Mutating a minibinder against a DinB family protein

The surface this minibinder covers on a DinB family protein from Pelagibius sp. combines an exposed loop, neighbouring helices bearing hydrophobic side chains, and a pair of strands. The binder, 63 residues long, meets it with three helices and several loops. Every structure here is modelled, and every gain, loss or lack of change is calculated rather than measured.

Target sequence: MEPSRGGLILPGYLNEMAAYNAWQNGAVVGHLDALGEAERTAERGLFFGSLHRTFDHIATIDRWILDVVEGVGVRAIDLKELVFADWADLKAERARLDRRIDAVAARADQAWLDGVIEIESRSFGRTRRIPRGLYLVQMFNHQTHHRSQITGALWQMGINYGGTDIPFRPDSPY

Starting binder sequence: GEVYIDPAKINVDEAIARWREAHKKGELTPAIDTEAVLAVILGGVPLDKIEPDLAEEVRYAMQ

Computed backbone of the complex, before any changes:
Amino acid sequence: MEPSRGGLILPGYLNEMAAYNAWQNGAVVGHLDALGEAERTAERGLFFGSLHRTFDHIATIDRWILDVVEGVGVRAIDLKELVFADWADLKAERARLDRRIDAVAARADQAWLDGVIEIESRSFGRTRRIPRGLYLVQMFNHQTHHRSQITGALWQMGINYGGTDIPFRPDSPY
Amino acid sequence: GEVYIDPAKINVDEAIARWREAHKKGELTPAIDTEAVLAVILGGVPLDKIEPDLAEEVRYAMQ
């Protein structure tokens, strides 16, 4: 058996990104919560249209990725509708997801992060073997991508969305 | 209640076939849709080898 050397990501990376995620999502929730429903749902020229829809999409994809990496059932959703049309429900879901991400980060070890999820398709002649760590990298990257769409729109609305640099989160141990 | 899809039990070919049949009949449900989209994403199915409507759903989800 060929040995597997070093993981794609370390548990330390996951812990740092979980803390960054909580800080940045908290900041975004604060800015969106200060807006009225009309401003959250207004067309902003974003791919998903509004701030609310973009934030709902982040939460939806986070939940799917977490369900996949933890090996639990993925909730069926109507992909053509908002999952959380009510802002209070979306806020609550964001908070639950951030706590769930913290819990995953607290217990993940290298072996688990390196463990692969395998899907085979005979008709398409392909077997995908993707480590859990790469799905988690995707989750954080996807969050940052769409948070950037949100903060870009906030800036155009005259809102200073604050600092976003990973090394300078307020609770950094460095 | 809510319907859940077990990613470990997804058969990519069967999930897409189920989507095709339901789509043809106008009987798509969130469960059939979610399973097919998951199957395409997790299976790495080329989008040019599936129905355009399913490919569009996957592209939207993958944004």
């Amino acid at each position: 058996m060929e040995p597997s050397r070093g993981g794609l990501i370390l548990p330390g990376y996951l812990n740092e990104m979980a803390a960054y995620n909580a800080w940045q999502n908290g900041a975004v929730v604060g800015h969106l919560d200060a807006l009225g429903e009309a401003e959250r749902t207004a067309e902003r020229g974003l791919f998903f249209g509004s701030l609310h829809r973009t934030f709902d999409h982040i939460a939806t994809i986070d939940r799917w990725i977490l369900d996949v990496v933890e090996g639990v059932g993925v909730r069926a959703i109507d992909l053509k509708e908002l999952v959380f049309a009510d802002w209070a429900d979306l806020k609550a879901e964001r908070a639950r997801l951030d706590r769930r991400i913290d819990a995953v980060a607290a217990r993940a070890d290298q072996a688990w992060l390196d463990g692969v999820i395998e899907i085979e398709s005979r008709s398409f002649g392909r077997t995908r073997r993707i480590p859990r760590g790469l799905y988690l990298v995707q989750m954080f990257n996807h969050q940052t991508h769409h948070r950037s769409q949100i903060t870009g729109a906030l800036w155009q609305m005259g809102i200073n969305y604050g600092g976003t640099d990973i090394p300078f989160r307020p609770d950094s141990p460095y | 209640g809510e319907v859940y899809i077990d990613p470990a039990k997804i058969n990519v070919d069967e999930a897409i076939a189920r989507w095709r049949e339901a789509h043809k009949k106008g009987e798509l449900t969130p469960a059939i849709d979610t399973e097919a989209v998951l199957a395409v994403i997790l299976g790495g199915v080329p989008l040019d080898k599936i129905e355009p409507d399913l490919a569009e759903e996957v592209r939207y989800a993958m944004q």

Mutations always refer to the binder. Each mutant is made from, and compared with, the best design so far, called the template.

A61W, in helix 3, is predicted to be helpful. The alanine only grazes the target's H57, I61 and W64, whereas tryptophan lies against target residues T60, I61, W64, I77 and L79. Its broad ring probably fills a hydrophobic hollow that a methyl group leaves empty. This mutant becomes the template.

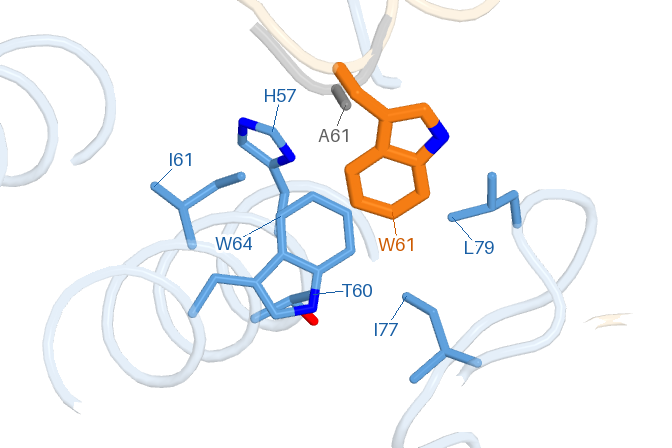
A61W near the target's W64, I77 and L79, with the old side chain gray, the new one orange and target residues blue. Here and below, any dashes link polar atoms that lie close in one sampled model; the description keeps to bonds found in a majority of the models.

G43R, in helix 2, is predicted to be harmless. Glycine hardly reaches the target's strands; arginine hydrogen-bonds to their backbone at I119 and R126 and rests against I119 and T127. Pinning down a flexible, positive side chain near target arginines may cost what these contacts earn. The template is unchanged.

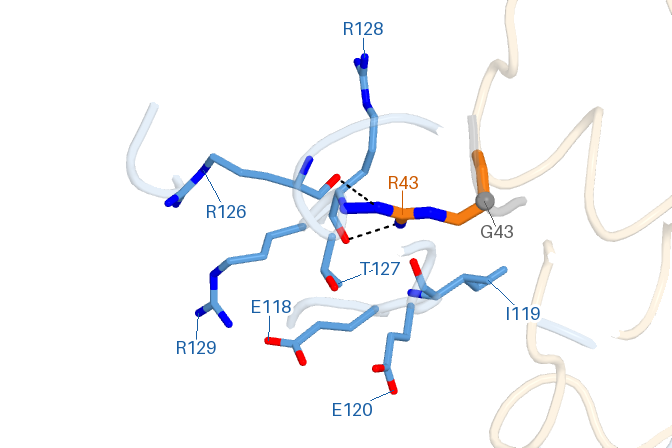
G43R beside the target's I119, R126 and T127.

L42N with I50F scores far below the template and is discarded. No reliable binding arrangement emerges. In helix 2, L42 normally nestles against the target's V68, I119 and Y135, while loop residue I50 only brushes target F124. A polar amide in that greasy patch is a plausible cause, but the two mutations cannot be separated.

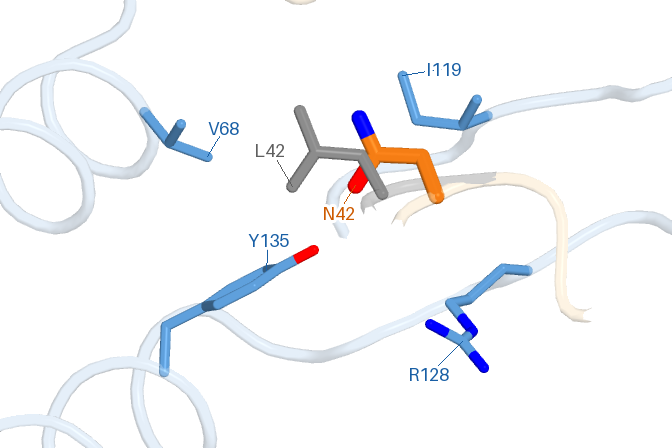
L42N, overlaid on the template's pose, near the target's V68, I119 and Y135.

D33Y, in helix 2, is predicted to be tolerated. Tyrosine leans on the target's L79 just as aspartate does, while the binder's V37 loses touch with that leucine. The ring seems to add no net packing, and D33 stays.

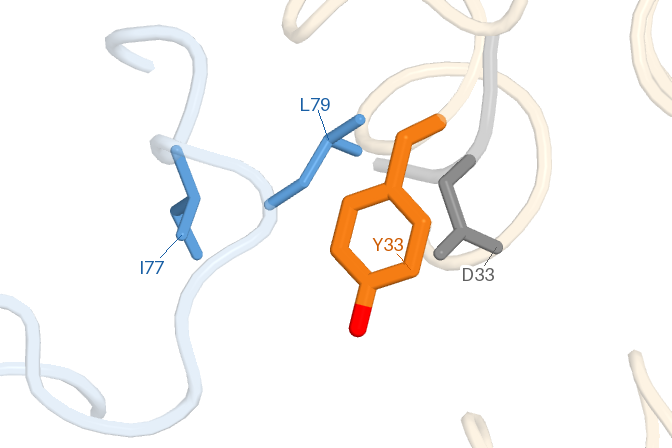
D33Y beside the target's I77 and L79.

V12R with P30L brings a large predicted loss, and the model cannot place the binder with confidence. The template's V12, in helix 1, sits against target S121, and P30, in helix 2, against target I77 and D78. Either larger replacement might crowd its site. Neither is kept.

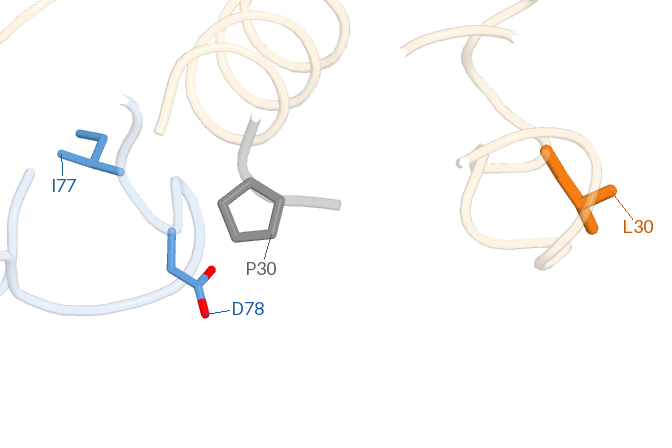
P30L, overlaid on the template's pose, near the target's I77 and D78.

E2K with I5V, both in the N-terminal segment, is predicted to be harmful and is dropped. Lysine gives up the glutamate's salt bridge to target R75, as expected when like charges meet. Valine keeps the backbone hydrogen bond to target V74 but loses isoleucine's contact with target A76. Either loss could matter.

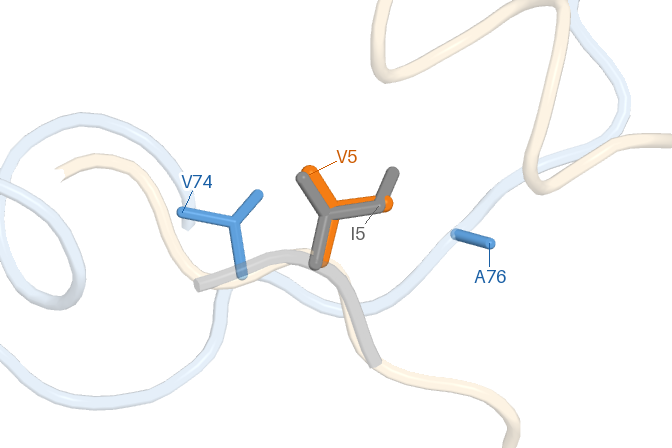
I5V beside the target's V74 and A76.

L38Q with Q63M is predicted to be very damaging and is rejected. In helix 2, glutamine retains leucine's contacts with the target's W64 and V74, adding a hydrogen bond to W64. At the C-terminus, methionine preserves the packing on target F47 and F48 and the backbone bonds to target histidines. These contacts do not explain the drop, though burying a polar group at position 38 may be costly.

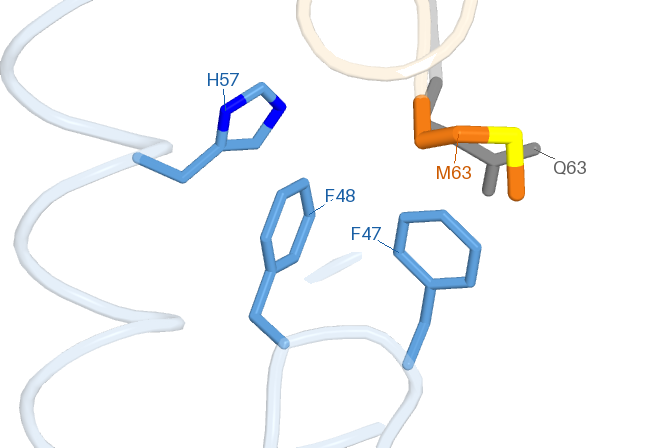
Q63M beside the target's F47, F48 and H57.

Y4F with P30N scores above the template and replaces it. In the N-terminal segment, phenylalanine keeps tyrosine's contacts with target G73 and R75 but not V74. Asparagine meets target I77 and D78 as proline does. Elsewhere, the binder's V12 gains a backbone hydrogen bond with target E120. A subtle repositioning may be responsible, and neither mutation can be credited alone.

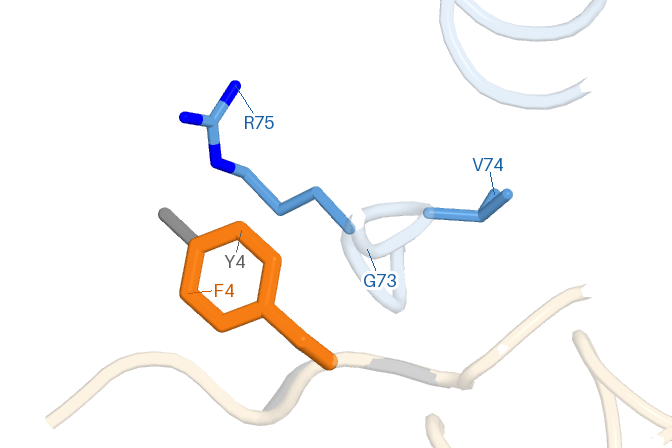
Y4F beside the target's G73, V74 and R75.

V12K with I16F, both in helix 1, is predicted to diminish binding sharply. Valine's contacts with the target's E120, S121 and F124 give way to a glancing touch between lysine and target S123. Phenylalanine loses isoleucine's hold on target F124, and the binder shifts. This face may have little room for larger side chains. The template stands.

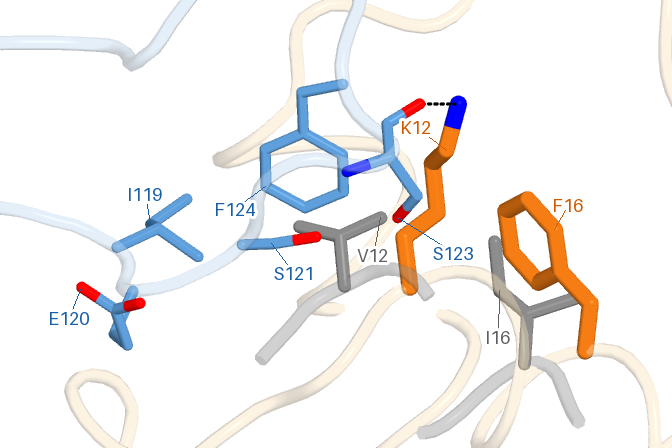
V12K and I16F near the target's E120, S121, S123 and F124.

E2N with L42Y is also a large predicted loss, leaving no dependable model of the complex. Asparagine lacks the charge for a salt bridge with target R75, and tyrosine may be too bulky for the leucine's place against target I119 and Y135. The blame cannot be divided, and both are discarded.

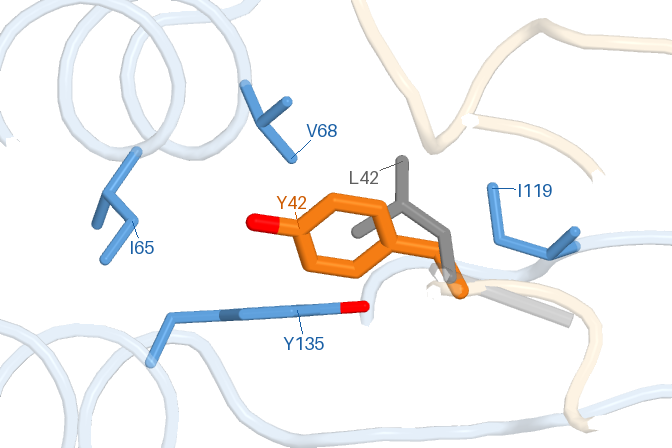
L42Y, overlaid on the template's pose, near the target's V68, I119 and Y135.

A31R, in helix 2, is predicted to be harmless. Arginine, like alanine, merely skims the target's A76, suggesting a position that faces mostly solvent. Small contact gains elsewhere bring no advantage, so alanine remains.

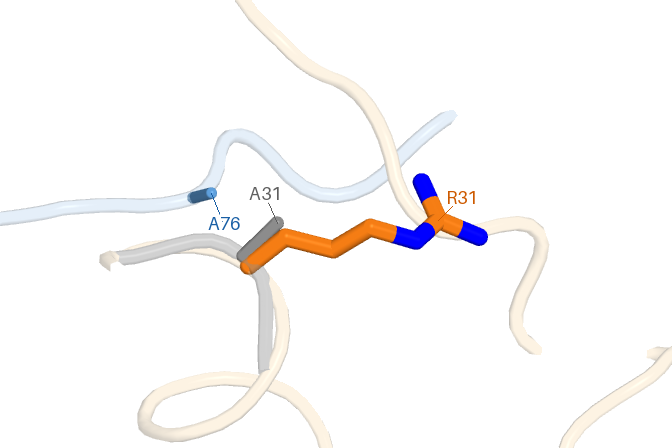
A31R near the target's A76.

G43A is predicted to be advantageous. Alanine reaches the target's I119, R126 and R128 no better than glycine, but the binder's I41 gains a backbone hydrogen bond to target R128, L42 regains target V68, and D33 forms a salt bridge with target K80. The V12 backbone bond disappears. Alanine may steady helix 2 without the costs of arginine's long, charged chain. This mutant is the new template.

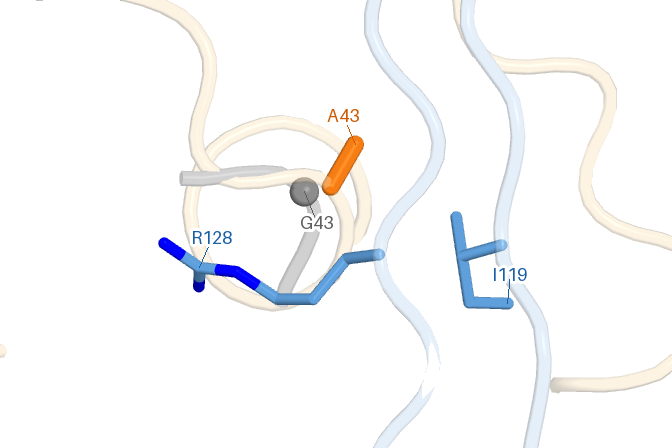
G43A near the target's I119 and R128.

E57L, in helix 3, scores level with the template and is not adopted. Glutamate touches the target's L79 and pairs with its K80; leucine simply rests against K80, and the binder's D33 loses its salt bridge too. These charge pairs may be worth little, or new contacts by the binder's A43 and W61 may compensate.

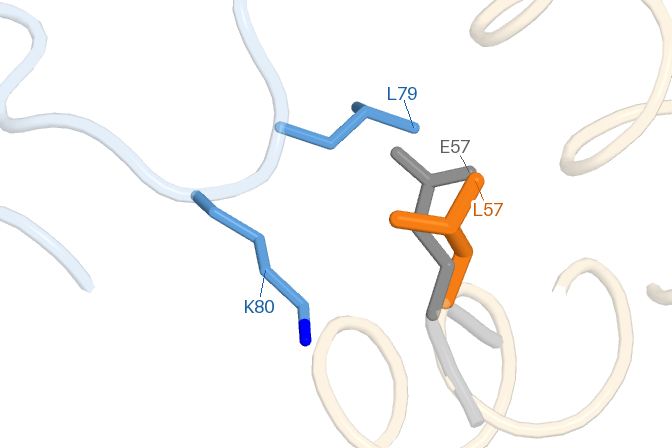
E57L beside the target's L79 and K80.

D33E is predicted to be harmful, so aspartate stays. The longer acid still touches target L79 but misses the salt bridge to K80. The binder's L42 also loses target V68, and W61 loses a hydrogen bond to the target's L79 backbone. Since E57L sheds the same bridge without penalty, the wider disturbance is the likelier cause.

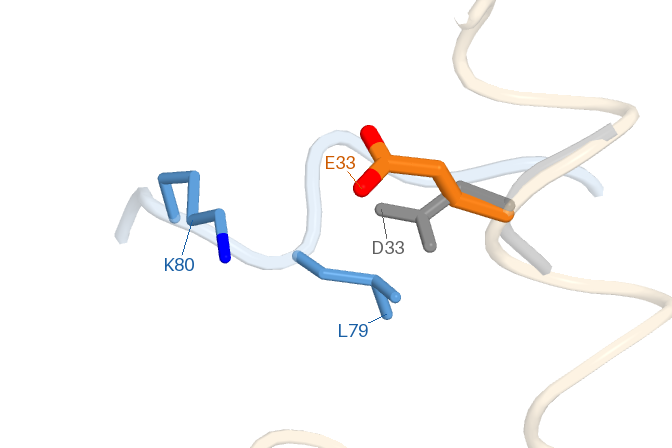
D33E beside the target's L79 and K80.

I5M scores below the template and is set aside. Methionine touches target V74 but loses isoleucine's backbone hydrogen bond to it and the packing on target A76. The backbone bond between binder V3 and target A76 also breaks. Beta-branched isoleucine favors an extended chain, which probably helps keep this strand-like pairing aligned.

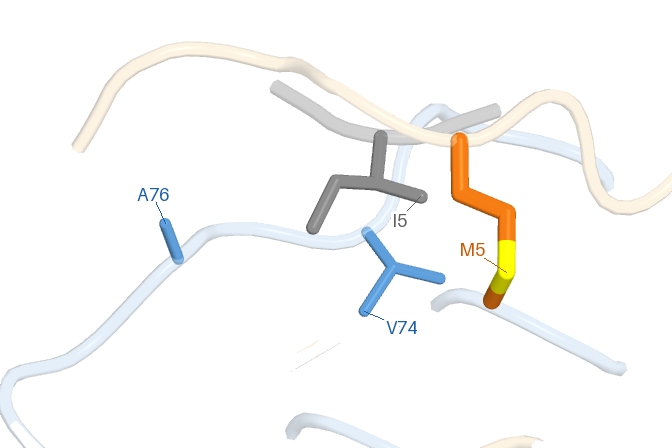
I5M beside the target's V74 and A76.

I16V is predicted to be tolerated. In this template isoleucine has no lasting target contact, while valine touches target F124. That contact appears too marginal to matter, and I16 is retained.

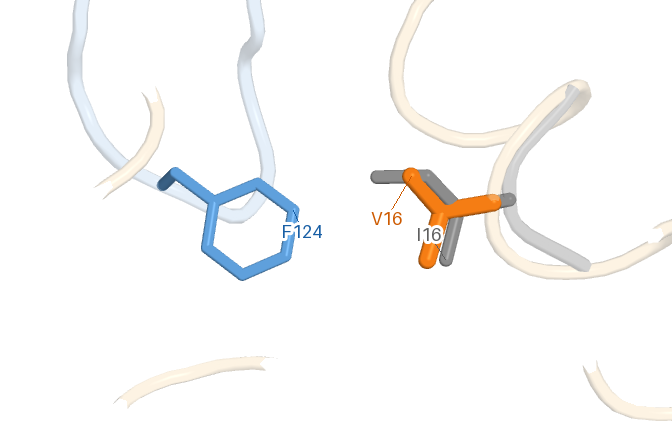
I16V near the target's F124.

L42M with E57L yields neither a predicted gain nor a loss. Methionine keeps leucine's contacts with target V68 and I119, though not Y135, while L57 packs against target L79 and K80 in place of the salt bridge. As E57L alone is neutral, a flexible hydrophobic chain seems acceptable at position 42. The template is unchanged.

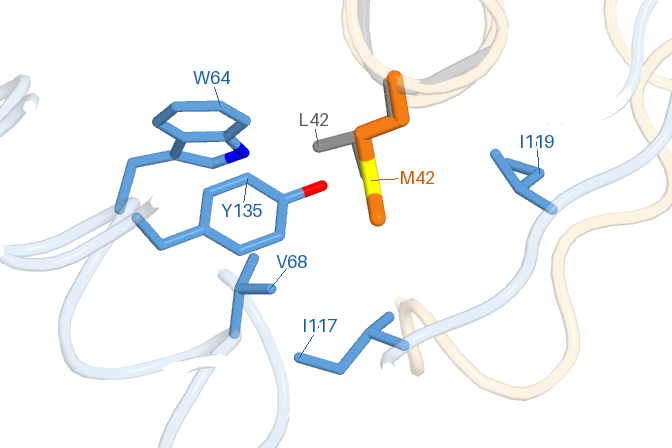
L42M among the target's V68, I119 and Y135.

L28V, in the loop before helix 2, is predicted to be harmless and is not adopted. Leucine's faint contact with target K80 vanishes, along with the binder's D33 salt bridge and W61 hydrogen bond. Neither bond appears essential.

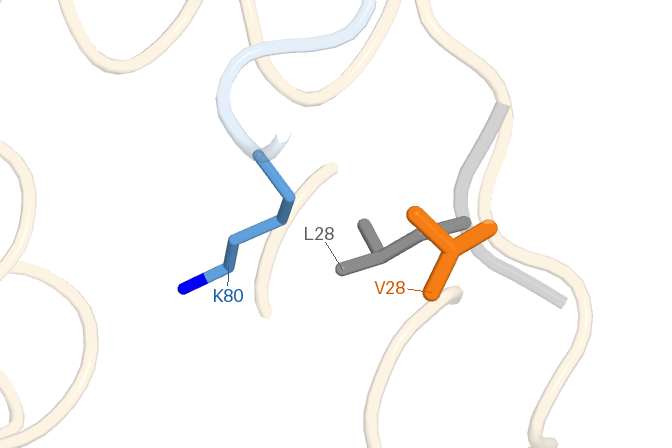
L28V near the target's K80.

The best design carries Y4F, P30N, G43A and A61W, and scores far above the starting binder, with a confidently predicted interface.

Final binder sequence: GEVFIDPAKINVDEAIARWREAHKKGELTNAIDTEAVLAVILAGVPLDKIEPDLAEEVRYWMQ

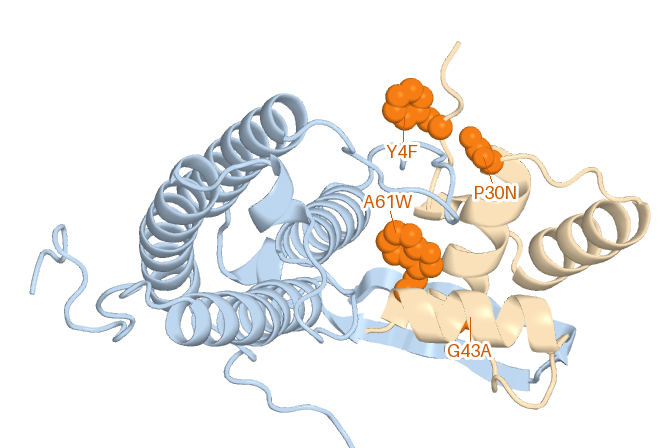
The final complex, with the target pale blue, the binder pale orange and side chains that differ from the start as orange spheres.

Against this target, the predictions favor a large aromatic residue at binder position 61, facing target W64 and L79, and alanine at 43. They favor isoleucine at 5, supporting backbone pairing along target V74 to A76, and leucine or methionine at 42, against target V68 and I119. Evidence from paired mutations, which is less certain, supports an acid at 2 opposite target R75, a compact residue at 12, leucine at 38, and F4 together with N30.

Other contacts persist without being tested alone: binder D13 hydrogen-bonds to target S121 and S123, binder V45, P46 and K49 cover target F124, and binder Y60 and Q63 meet target F47 and F48. The predictions argue against methionine at 5 and glutamate at 33 and, more tentatively, against polar or bulky residues at 42 and long positive ones at 12. Arginine at 31 or 43 brings no predicted benefit.